# Refining a nanobody against a Bacteroidota phosphoribosylpyrophosphate synthetase

The target, a phosphoribosylpyrophosphate synthetase from Bacteroidota (possibly just one domain): MKNYDTLSEAINDLISNGYTYDFNLHQDCIKCASISIEIHPEDFEVDEFYRFEGMSSTDDNSILYAISSKNGIKGLLVDAYGVYSENLNEKMIQKLKMKH

The starting nanobody: QVQLQESGGGLVQAGGSLRLSCAASGITVRGKVMAWYRQTPGKQRERIAIIFPNGSADYVDSVKGRFTISRDDAKNTMYLQMNSLIPEDTAVYYCNLHVEVNRISIEFWGRGTQVTVSS

Numbering is sequential along each chain, with no antibody scheme. In the starting model, the nanobody's CDR2 meets target Ile37 and the stretch from Lys70 to Ile73. CDR3 reaches target Ile15, Thr20, Tyr21, Ser34 and Ile35, and that last residue also touches the nanobody's Val33 and framework Arg47.

Every structure and every effect on binding here is computed, not measured. Each candidate is compared with the parent sequence, the best design so far. All substitutions are in the nanobody, and target residues are labelled as such.

## 1. Ile50Met and Arg103Pro

Ile50 in CDR2 only grazes target Ile35, while Arg103 in CDR3 rests on target Ile15. Predicted binding strength is higher than for the parent, and both substitutions are carried forward.

Met50 packs against target Ile35 and Ile37. Pro103 makes no lasting contact, but Asn102 now covers target Ile15, and the backbones of Glu100 and Asn102 hydrogen-bond to target Thr20. His98 and Glu100 each lose some packing. Proline may brace the loop, though this candidate cannot separate the two substitutions.

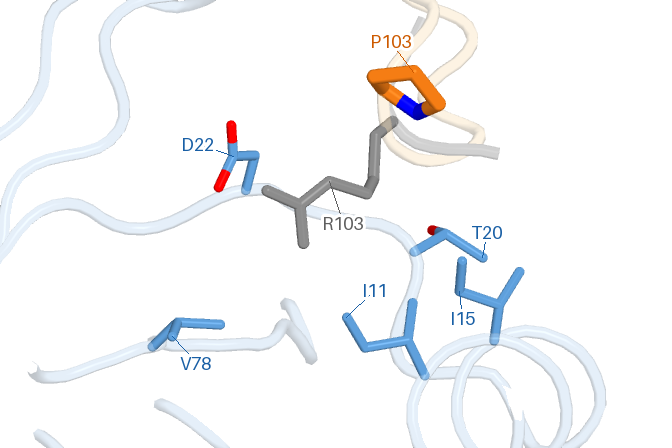
Arg103Pro near target Ile15, Thr20 and Asp22, with the old side chain in gray, the new in orange and target residues in blue. These views use one predicted model apiece and draw its polar contacts as dashes; the discussion ignores those that don't recur across predictions.

## 2. Asn102Gly

Asn102 in CDR3 lies against target Ile15 and Asp22 and forms a backbone hydrogen bond with target Thr20. The substitution moves predicted binding downward.

Gly102 keeps the hydrogen bond but loses the packing. The side chain probably matters, and glycine may also loosen the loop.

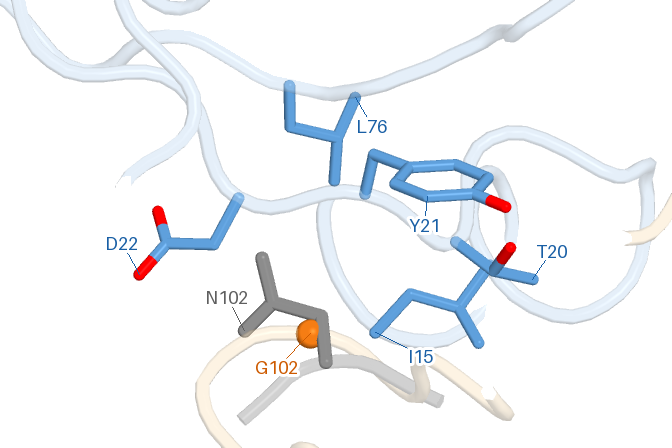
Asn102Gly beside target Ile15, Thr20 and Asp22.

## 3. Gly31Asn

Gly31 in CDR1 just brushes target Tyr21. With asparagine here, modelled binding is comparable, so the parent stays.

Asn31 finds no regular partner, suggesting that this position lies at the margin of the interface.

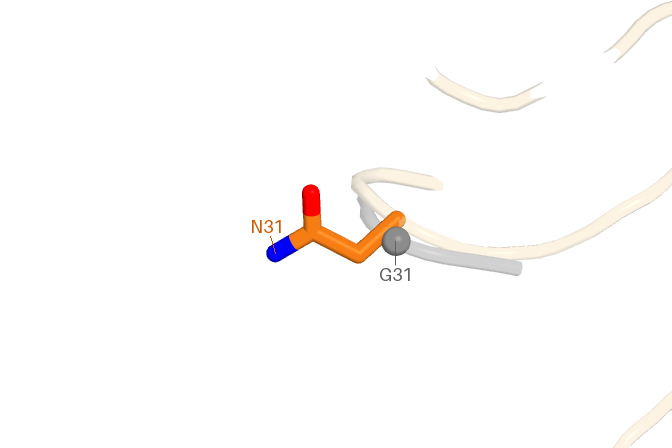
Gly31Asn, with no target residue near enough to draw.

## 4. Phe52Trp

Phe52 in CDR2 sits against target Ile37 and Asn71. After Phe52Trp, the predicted affinity is lower.

Trp52 keeps both contacts and adds target Ile35 and Ile73. Touching more residues need not mean fitting better, and the larger ring may sit awkwardly among them.

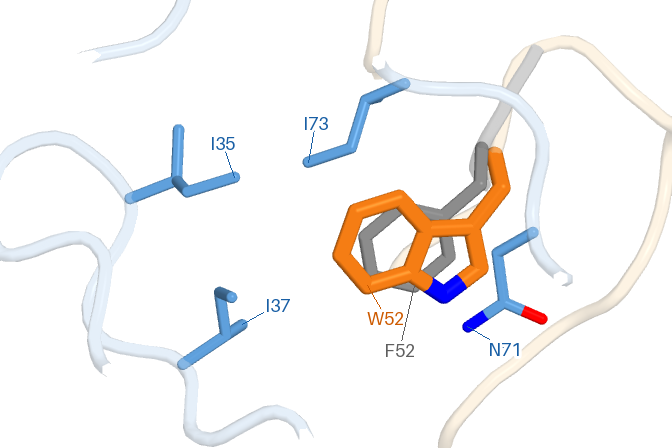
Phe52Trp among target Ile35, Ile37, Asn71 and Ile73.

## 5. Asn54Trp

Asn54 in CDR2 hydrogen-bonds to the backbone of target Lys70. It also packs on target Asn71 and pairs with it backbone to backbone. The substitution is computed to be strongly unfavorable.

No reliable binding pose emerges. This target loop probably needs a compact partner able to bond with its exposed backbone.

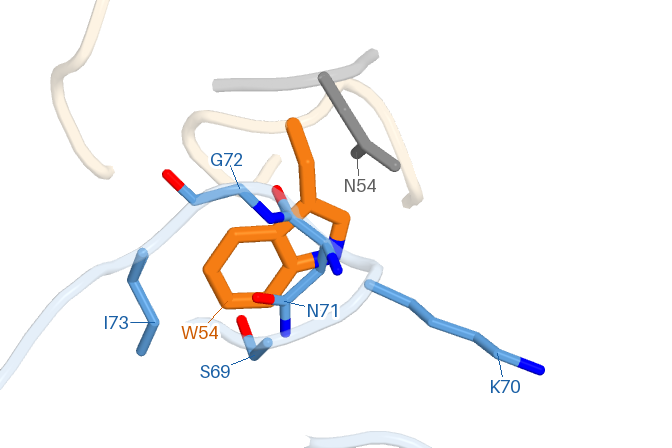
Asn54Trp overlaid on the parent's pose, near target Lys70, Asn71 and Gly72.

## 6. Phe52Ile and Ser56Ala

Phe52 contacts target Ile37 and Asn71, and its CDR2 neighbor Ser56 skims the same asparagine. If both substitutions are introduced, binding is expected to weaken sharply.

The model cannot place the nanobody with confidence. Losing the flat ring is a plausible cause, but losing the serine hydroxyl could contribute.

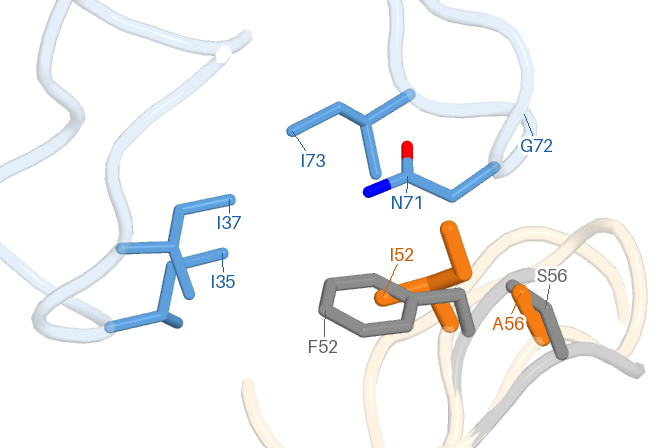
Phe52Ile and Ser56Ala overlaid on the parent's pose, near target Ile37, Asn71 and Ile73.

## 7. Phe52Val

Here only Phe52, the ring between target Ile37 and Asn71, is replaced. Predicted binding strength falls far below the parent's.

The pose is again uncertain. Valine is hydrophobic too, but its short, branched side chain probably cannot fill the ring's space.

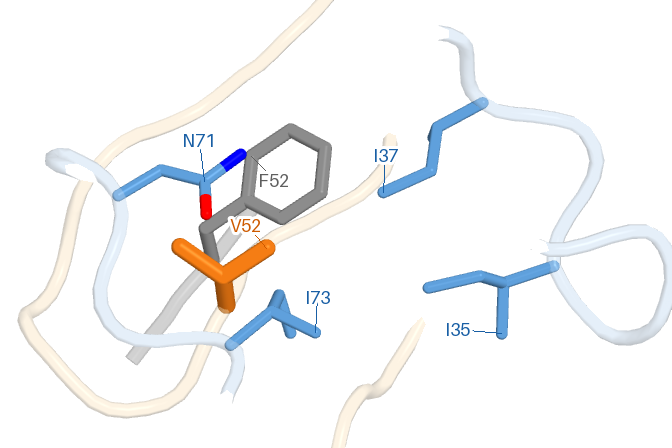
Phe52Val with target Ile35, Ile37, Asn71 and Ile73.

## 8. Lys32Glu and Ser105Glu

Lys32 in CDR1 has no consistent target contact, and Ser105 in CDR3 lightly touches target Ser34. Together, the substitutions send predicted binding steeply downward.

No dependable pose results, and the old contacts do not explain why. The added negative charge might be repelled by the acidic target, but neither substitution can be singled out.

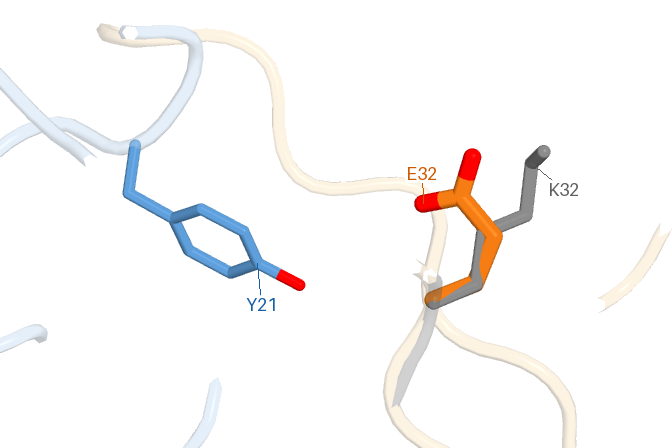
Lys32Glu overlaid on the parent's pose, near target Tyr21.

## 9. Gly55Asp

Gly55 follows Asn54 in CDR2 and has no sustained contact with the target. With Gly55Asp, the model expects better binding, and this candidate becomes the parent.

Asp55 has no target partner either, but Phe52 now also reaches target Ile73. The effect may be indirect, with aspartate steadying the CDR2 turn.

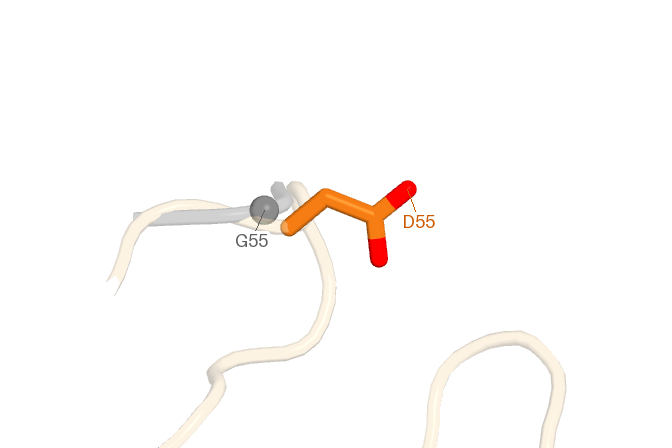
Gly55Asp, with no target residue within drawing range.

## 10. Phe52Tyr

Phe52 now nestles against target Ile37, Asn71 and Ile73. After Phe52Tyr, the computed affinity is much lower.

The model settles on no trustworthy pose. Tyrosine adds only a hydroxyl, which may be too bulky or too polar beside the target's isoleucines.

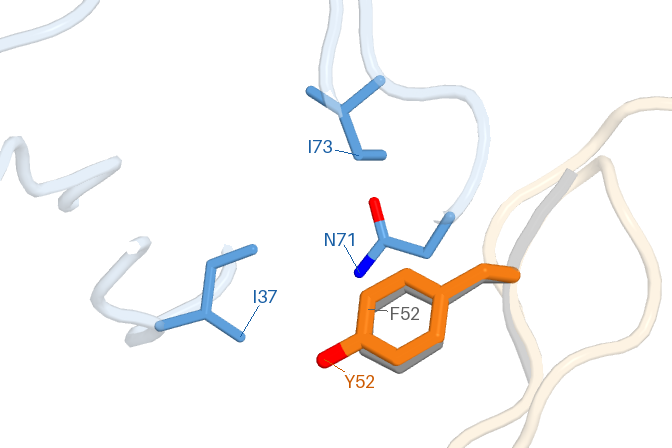
Phe52Tyr overlaid on the parent's pose, with target Ile37, Asn71 and Ile73.

## 11. Pro53Phe

Pro53 in CDR2 lies against target Gly72 and Ile73. The substitution is predicted to be highly unfavorable.

The complex loses its well-defined arrangement. Phenylalanine probably crowds the target loop, and it gives up the backbone constraint that proline provides.

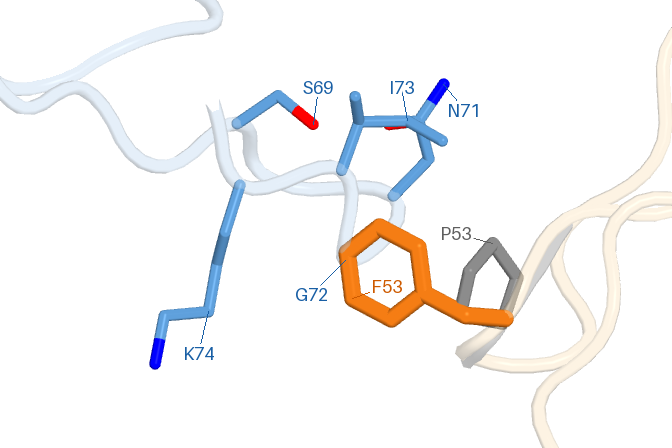
Pro53Phe overlaid on the parent's pose, near target Asn71, Gly72 and Ile73.

## 12. Met50Ile

This substitution restores the starting residue where Met50 packs on target Ile35 and Ile37. Binding is expected to stay about the same, so methionine is retained.

Ile50 touches both residues only lightly, yet seems to serve as well. This hints that Arg103Pro supplied most of the first candidate's gain, although the parent has since changed.

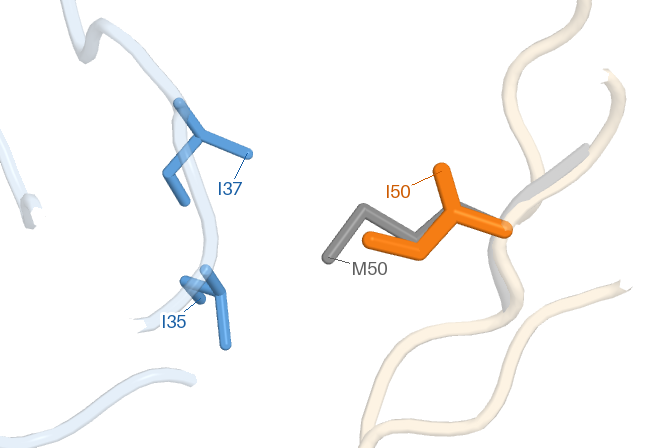
Met50Ile next to target Ile35 and Ile37.

## 13. Glu107Asp

Glu107 in CDR3 makes no persistent contact with the target. Predicted binding strength is higher for the aspartate variant, which becomes the parent.

Asp107 also stays clear of the target. Elsewhere, His98 picks up packing on target Tyr21, and Glu100 gains a hydrogen bond to the backbone of target Asp22. Shortening the side chain while keeping its charge may subtly reposition CDR3.

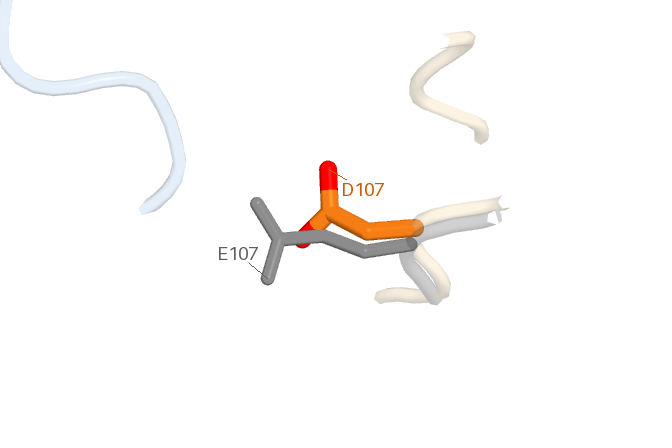
Glu107Asp, with no target residue close enough to show.

## 14. Met50Arg and Phe52Leu

Between them, Met50 and Phe52 cover target Ile35, Ile37, Asn71 and Ile73. The paired substitutions push predicted binding far downward.

No convincing pose is found. Arginine brings charge to a hydrophobic patch, and leucine lacks the aromatic ring. Either could be responsible.

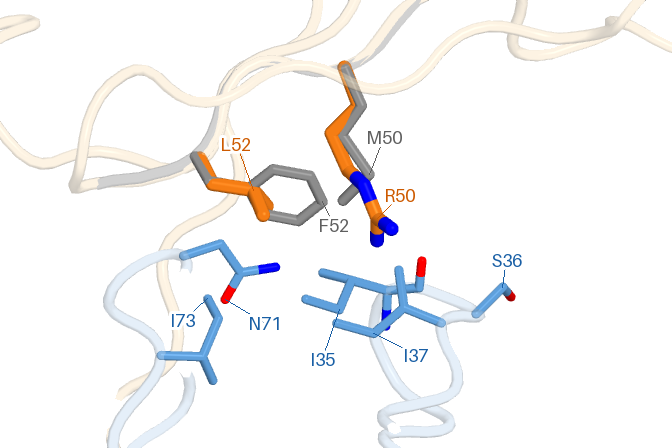
Met50Arg and Phe52Leu overlaid on the parent's pose, near target Ile35, Ile37, Asn71 and Ile73.

## 15. Asn54Glu and Glu100Tyr

Asn54 hydrogen-bonds to target Lys70 and Asn71. In CDR3, Glu100 packs on target Tyr21 and hydrogen-bonds to target Thr20, Asp22 and Ser34. With both replaced, modelled binding is much poorer.

Glu54 keeps its contacts with target Asn71 and adds target Gly72, but loses the bond to target Lys70. Tyr100 keeps the backbone bond to target Thr20 and the packing on target Tyr21, yet merely rests against target Asp22 and Ser34. His98 gains a bond to target Ser34, while Met50 loses its packing. Trading hydrogen bonds for bulk is a likely cost, though the share of each substitution is unknown.

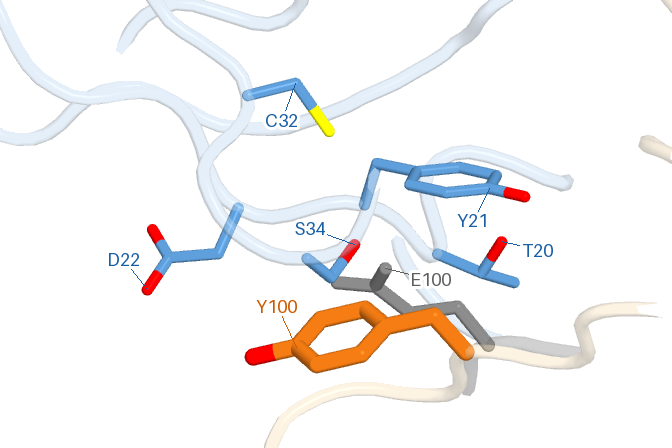
Glu100Tyr among target Thr20, Tyr21, Asp22 and Ser34.

## 16. Phe52Tyr

The tyrosine substitution returns, now in the parent carrying Asp107, where Phe52 still contacts target Ile37, Asn71 and Ile73. After the change, the predicted affinity is lower.

Tyr52 holds no stable contact with the target, again suggesting that the hydroxyl does not suit this patch.

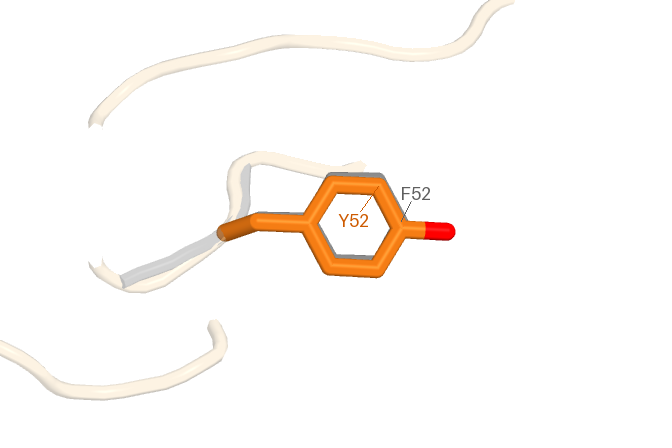
Phe52Tyr with the parent laid onto the variant's pose, and no target residue near enough to draw.

## The resulting design

The best design is candidate 13: QVQLQESGGGLVQAGGSLRLSCAASGITVRGKVMAWYRQTPGKQRERIAMIFPNDSADYVDSVKGRFTISRDDAKNTMYLQMNSLIPEDTAVYYCNLHVEVNPISIDFWGRGTQVTVSS

It carries Ile50Met, Gly55Asp, Arg103Pro and Glu107Asp. It is predicted to bind far better than the starting nanobody, with a confidently modelled interface.

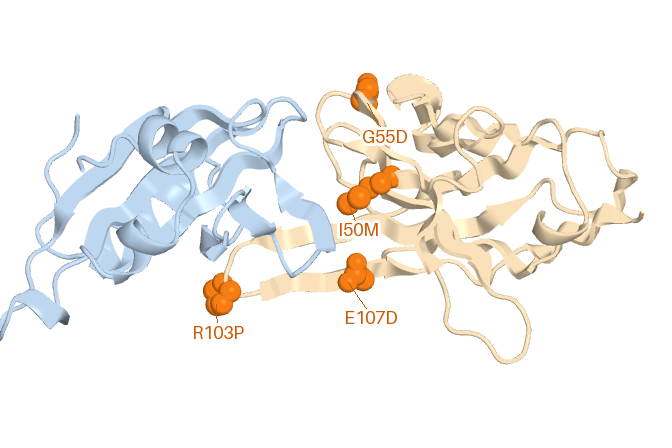
The final complex, with the target in pale blue, the nanobody in pale orange and side chains that differ from the start as orange spheres.

## What this target wants from a binder

The predictions favor close hydrophobic packing on target Ile35, Ile37 and Ile73. Phenylalanine at nanobody position 52 outperforms the larger, smaller and more polar replacements tried, while position 50 accepts methionine or isoleucine. Compact Pro53 and hydrogen-bonding Asn54 suit the target loop from Lys70 to Ile73. Val33 and Arg47 add packing and backbone hydrogen bonds around target Ile35, though neither was varied.

In CDR3, the models favor polar side chains and backbone pairing, with His98, Glu100 and Asn102 engaging target Thr20 to Asp22 and Ser34. Asp55, Asp107 and probably Pro103 seem to help without touching the target, perhaps by shaping the loops.

The predictions argue against replacing Phe52, putting large aromatics at 53 or 54, or trimming Asn102 to glycine. Arginine at 50, tyrosine at 100 and glutamate at 32, 54 or 105 also warrant caution, though each appears only in a paired substitution.